# Editing a minibinder against a GntR family transcriptional regulator

The target, a regulator from Hyphomicrobiales (possibly just one domain): MGKPPKSQPLTEQAYTHLKWLILNQEIPAGTLLNEQALVEATGFGRASVHHALHRLAYDDLVVIRPRKGAQVRLWSDKDIHALVEARLPVEQTIVRLACARISDAAVEEIRKELETTPRLIEEMDREGLLRLDLWFHAAIAQATANPILADTALRLHQRSTQFWAPSLSGRDRYYKVYEQHSEILDAIGERDTERADRAISLHINNFAEKTI

The starting design, a 65-residue minibinder: MSKEELFKDFKKVYRKYKKKKKRNGKINSEEAKKFYRKLERVFRKHGVPEEEYSVYIVLLPRLLR

The site centres on target residues N24 to N34, mostly loop and strand, flanked by a helix bearing A37 and A41 and a loop bearing L74 and W75. The binder's first helix meets target N24 to P28, its second meets P28 to T31 and the L74 loop, and its third lies along T31 to A41.

All structures and changes in binding described here are computed predictions, and none is measured. Every edit is to the binder.

## Trial 1: A32S and V55F

Binder A32, in helix 2, rests on target P28 and A29, and V55, in helix 3, touches target A37. Does the A32S/V55F variant show higher predicted affinity than the starting design?

Prediction: Yes, much higher, and both edits are kept. S32 hydrogen-bonds to the backbone of target A29, F55 spreads across target A37, E40 and A41, and binder V58 now reaches target I27. The new hydroxyl, the broad ring or both could explain the gain.

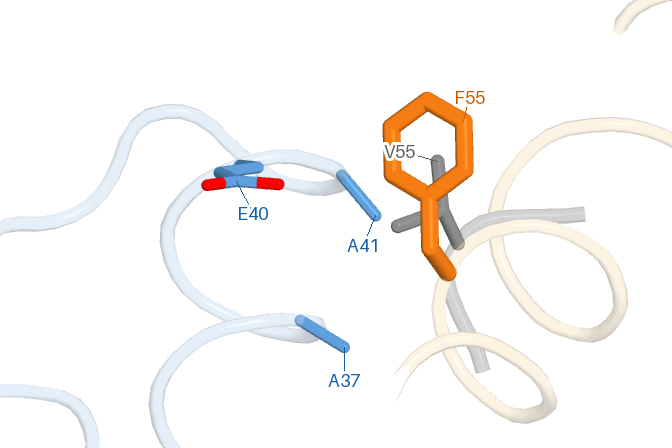
V55F, with the old side chain gray, the new one orange, and target A37, E40 and A41 blue. Throughout, dashed lines are the polar contacts of just the one model drawn; the text follows the consensus of the predictions, so the two can differ.

## Trial 2: K26N and V58A

Binder loop residue K26 leans on target W164, while V58, in helix 3, nestles against target I27, L38 and A41. If the best design so far acquires K26N and V58A, which way does binding move?

Prediction: Sharply downward, most likely, so neither is kept. The variant cannot be placed reliably on the target. Shrinking valine may leave a hydrophobic hollow unfilled, though the asparagine could also contribute.

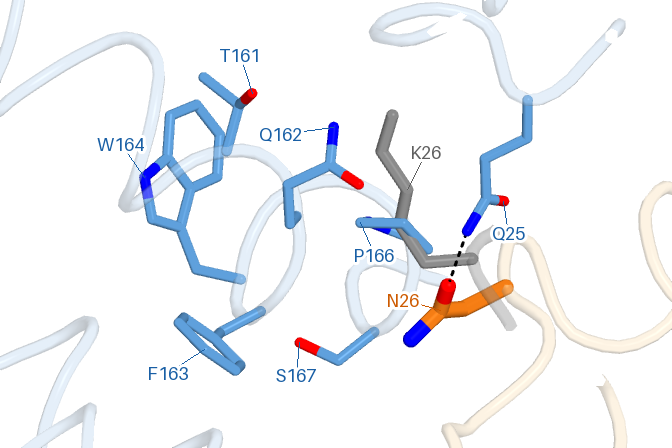
K26N beside target Q25, F163, W164 and P166.

## Trial 3: E50L and L59N

In binder helix 3, E50 grazes target L32 and L59 grazes target A41. Do E50L and L59N tighten or loosen the modelled complex?

Prediction: They loosen it greatly and are dropped. Each new side chain actually sits more fully against the same partner, so the contacts do not explain the loss.

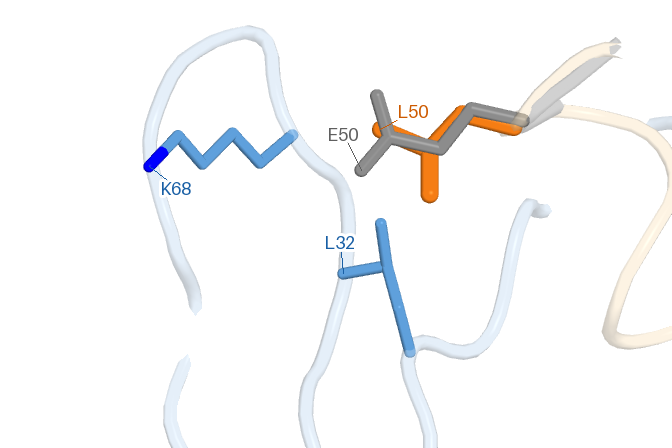
E50L with target L32 and K68.

## Trial 4: K22N and R65Y

Binder K22, in helix 1, hydrogen-bonds through its backbone to target R126, and the terminal R65 has no lasting partner. Do K22N and R65Y enhance predicted affinity over the best design so far?

Prediction: No, it is comparable, and neither is adopted. N22 preserves the bond, plausibly because it needs only the main chain. A new salt bridge from binder K18 to target E26 brings no evident net benefit.

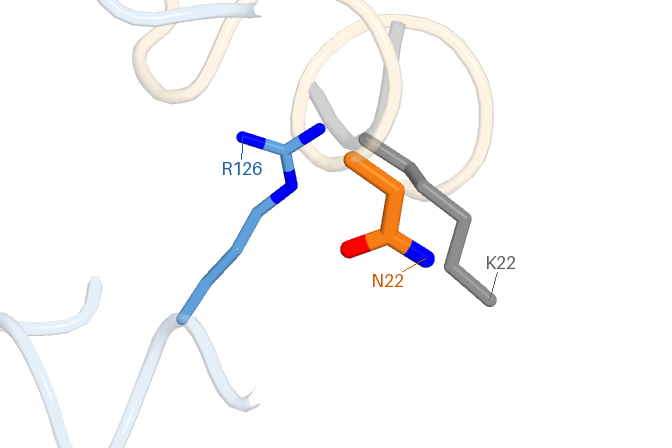
K22N with target R126.

## Trial 5: Y17L and F55G

Binder Y17, in helix 1, hydrogen-bonds to the backbone of target Q25 and lies against target P28. Binder F55 covers target A37, E40 and A41. Where would binding go with Y17L and F55G?

Prediction: Probably far downward, and both are discarded. No dependable binding arrangement emerges. Losing aromatic surface from two helices is a likely cause, but the edits' shares cannot be separated.

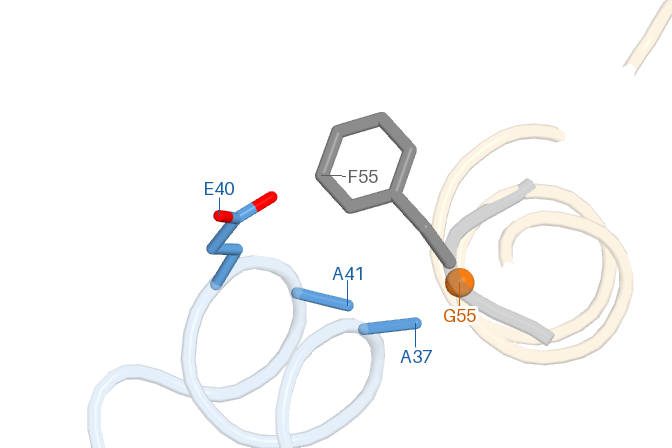
F55G opposite target A37, E40 and A41.

## Trial 6: S29Y and E50D

Binder S29, in helix 2, fits against target L74 and W75 and hydrogen-bonds to the latter's backbone. Binder E50 skims target L32. Is the modelled complex tighter or looser with S29Y and E50D?

Prediction: Much looser, so neither stays. D50 still skims target L32, and Y29 reaches further target residues, including Q162 and F163. However, the binder shifts, and its Y14 and Y17 lose target E26 and P28, respectively. Tyrosine may be too bulky for the original fit.

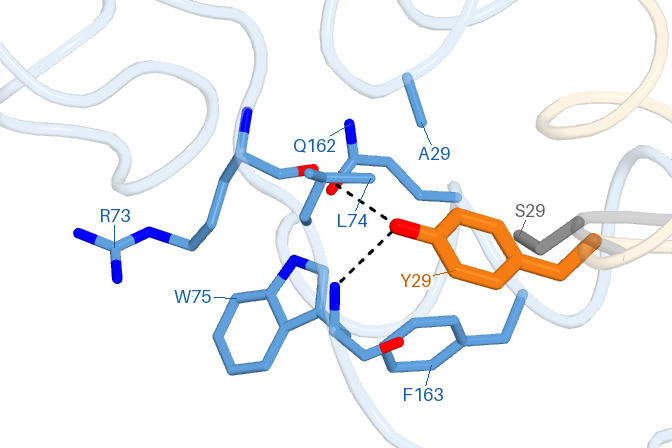
S29Y among target A29, L74, W75 and F163, with the old binder laid onto the new pose.

## Trial 7: Y17T and R23S

Binder Y17 holds target Q25 and P28, and the backbone of R23, also in helix 1, hydrogen-bonds to target S169. Is the Y17T/R23S variant expected to bind more strongly than the best design so far?

Prediction: No, far more weakly, and it is set aside. Neither new residue keeps a stable contact, the binder moves, and its Y14, K21 and K22 lose hydrogen bonds. Either edit may help dislodge helix 1.

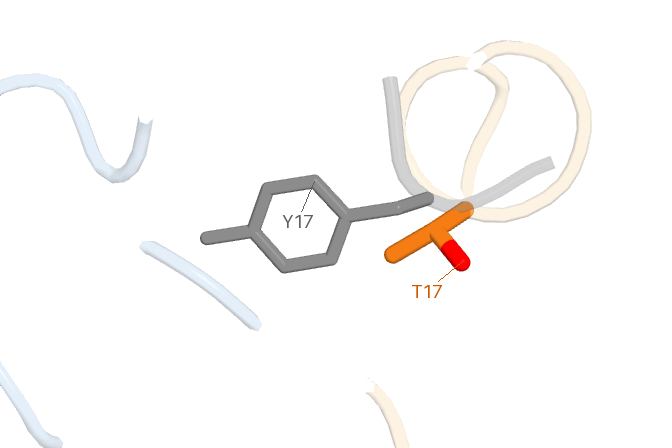
Y17T, with the old binder laid onto the new pose and no target residue near enough to draw.

## Trial 8: K26G

Binder K26, in the loop between helices 1 and 2, rests against target W164. If the best design so far takes on K26G, which way does binding move?

Prediction: Upward, most likely, and the edit is carried forward. G26 only brushes target Q25, A165 and P166, so added contact is an unlikely explanation. Glycine's backbone freedom may let the loop turn with less strain.

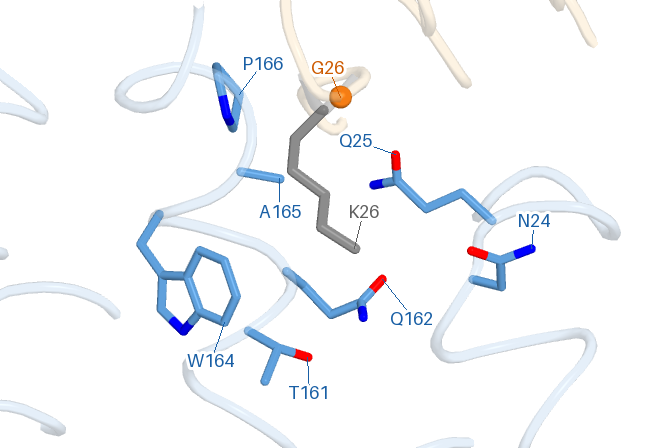
K26G near target Q25, W164, A165 and P166.

## Trial 9: I27L

The backbone of binder I27, in the same loop, hydrogen-bonds to target Q25. Does I27L tighten or loosen the computed complex?

Prediction: It loosens it greatly, so isoleucine stays. L27 keeps the bond, but binder Y14 and Y17 lose their hold on target E26, Q25 and P28. Isoleucine branches closer to the backbone than leucine does, which may help position the neighbouring helix.

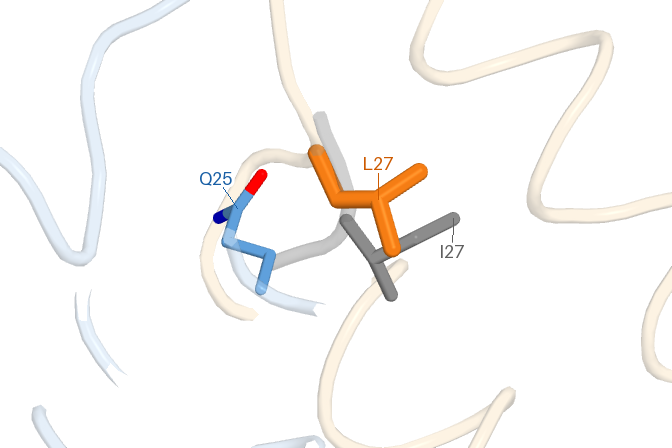
I27L beside target Q25.

## Trial 10: Y17H

Binder Y17 spans the backbone of target Q25 and the ring of target P28. Does Y17H enhance predicted affinity over the best design so far?

Prediction: No, it is greatly diminished, and the edit is dropped. H17 scarcely reaches target Q25, and binder Y14 and S29 lose hydrogen bonds. This lone edit suggests that a smaller aromatic ring cannot replace tyrosine's reach and hydroxyl.

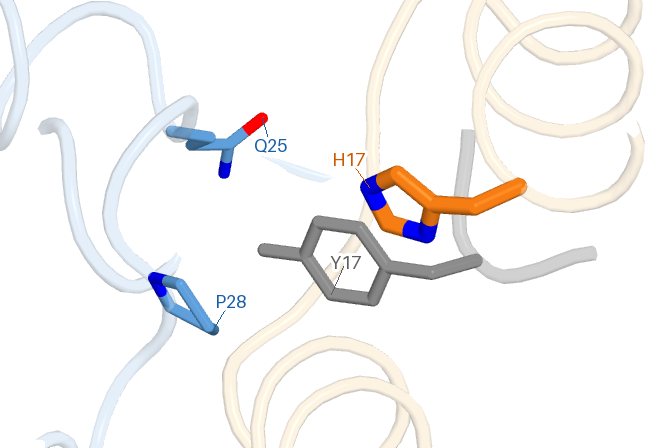
Y17H with target Q25 and P28.

## Trial 11: Y17E and S32A

Binder Y17 engages target Q25 and P28, while binder S32 hydrogen-bonds to the backbone of target A29. Which direction would binding take with Y17E and S32A?

Prediction: Steeply downward, most likely, and neither is kept. E17 finds no lasting partner, and A32 touches target A29 without the hydrogen bond. Both lost hydroxyls may matter, although Y17H suggests that replacing the tyrosine could suffice.

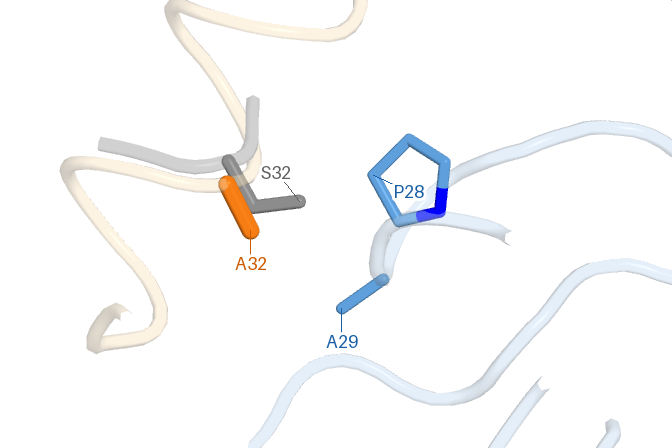
S32A next to target P28 and A29.

## Trial 12: N24E and L59Y

Binder N24, ending helix 1, lightly touches target A165, P166 and S169, and binder L59 just reaches target A41. Do N24E and L59Y tighten or loosen the modelled complex?

Prediction: They tighten it, and both are carried forward. E24 grazes target R126 and S169, Y59 grazes target A41, and binder Y17 now also lies against target Q25. Attraction between glutamate and arginine might help, but such faint contacts establish neither edit as the cause.

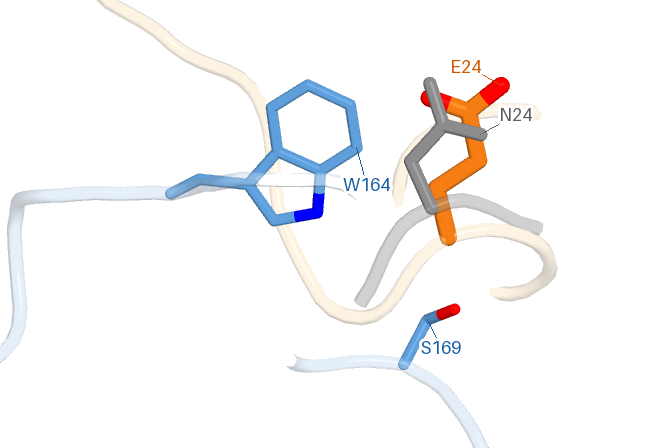
N24E with target W164 and S169.

## Trial 13: P61G

Binder P61, in helix 3, makes no persistent contact with the target. Does P61G give higher predicted affinity than the best design so far?

Prediction: No, lower, so proline remains. G61 also lacks a partner, yet helix 1 contacts rearrange, with binder Y17 no longer resting on target Q25 and P28. The effect seems indirect, perhaps through greater flexibility in helix 3.

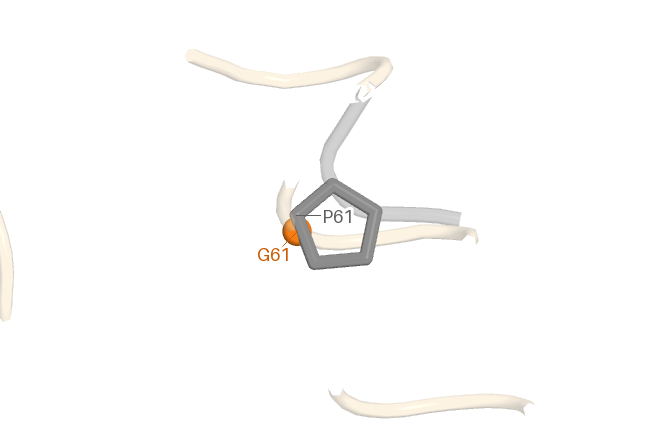
P61G, with no target residue near enough to draw.

## Trial 14: G25Q and S32W

Binder loop residue G25 skims target R126, W164 and S169, and binder S32 sits hydrogen-bonded against target A29. Supposing G25Q and S32W are added, where does binding go?

Prediction: Far downward, in all likelihood, and both are discarded. The variant has no convincing placement on the target. Tryptophan may overfill a space that accommodates alanine or serine, and losing glycine may also strain the loop.

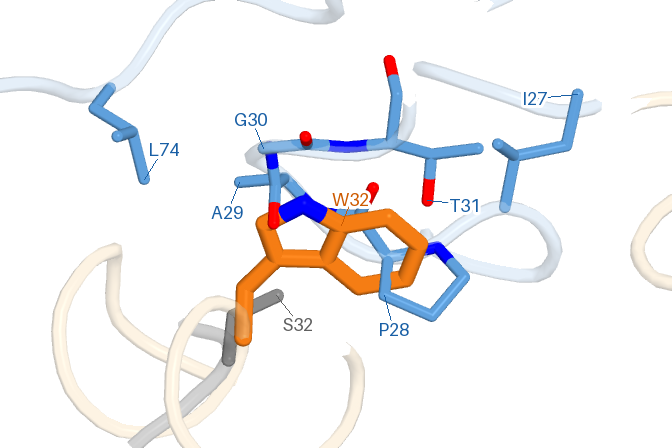
S32W amid target I27 to T31 and L74, with the variant laid onto the earlier design's pose.

## Trial 15: K33F

Binder K33, in helix 2, lies along target L74. Does K33F make the computed complex tighter or looser?

Prediction: Looser, so lysine stays. F33 touches target G30 as well as L74, but binder S29 loses target L74, and binder Y14 and Y17 also give up contacts. The rigid ring may displace neighbours that a flexible lysine accommodates.

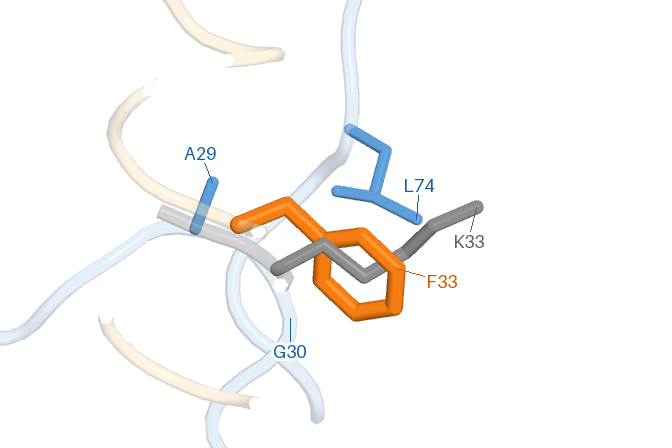
K33F with target A29, G30 and L74.

## Trial 16: K21H

Binder K21, in helix 1, hydrogen-bonds to the backbone of target N24 and leans on target Q25. Does K21H enhance expected affinity over the best design so far?

Prediction: No, it falls steeply, and the edit is dropped. H21 hydrogen-bonds to target Q25 and R126 instead, while binder Y17 loses its snug fit on target Q25 and P28. The new bonds may hold helix 1 in a less favorable position.

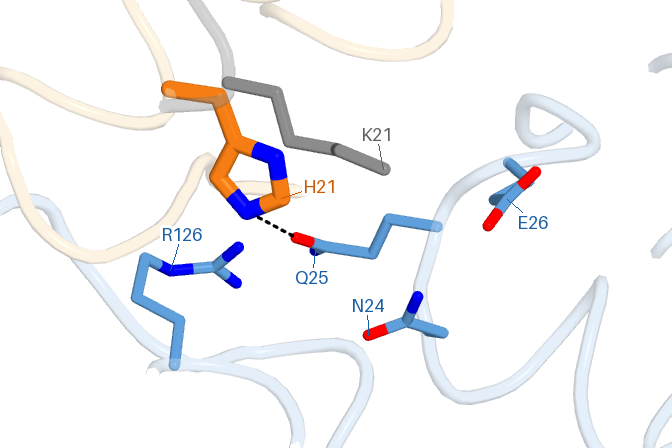
K21H among target N24, Q25, E26 and R126.

## Trial 17: F55Y

Binder F55 lies across target A37, E40 and A41. If the best design so far acquires F55Y, which way does binding move?

Prediction: Probably nowhere, and phenylalanine is retained. Y55 covers the same residues, suggesting that the ring does the work and the hydroxyl adds little.

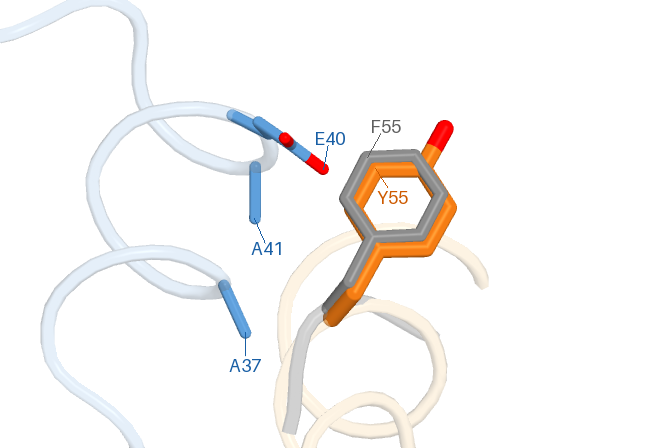
F55Y against target A37, E40 and A41.

## The overall best design

The best design carries N24E, K26G, A32S, V55F and L59Y. It is predicted to bind far better than the start, and its interface is modelled with confidence.

Its sequence: MSKEELFKDFKKVYRKYKKKKKREGGINSEESKKFYRKLERVFRKHGVPEEEYSFYIVYLPRLLR

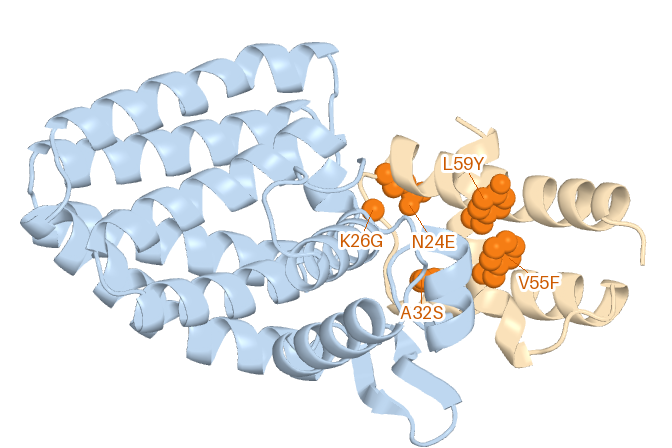
The whole final complex, with the target pale blue, the binder pale orange and side chains that differ from the start as orange spheres.

## What does this target want from a binder?

The predictions favor hydrogen bonds to the target's exposed backbone. Binder Y14, Y17 and K21 supply them at target E26, Q25 and N24. Position 17 appears to need tyrosine's ring and hydroxyl, and position 21 prefers lysine to histidine. Small serines at binder positions 29 and 32 suit the backbone of target W75 and A29.

Against the target helix bearing A37 and A41, the predictions favor phenylalanine or tyrosine at binder position 55, probably supported by hydrophobic V58. In the binder's loop, they favor glycine at 26 and isoleucine at 27. Binder E24 and Y59 are supported only as a pair.

The predictions argue against replacing binder P61 with glycine and against bulky rings at binder positions 29, 32 and 33, though only 33 is tested alone. Above all, they disfavor edits that pull binder Y17 away from target Q25 and P28, even when new contacts form elsewhere.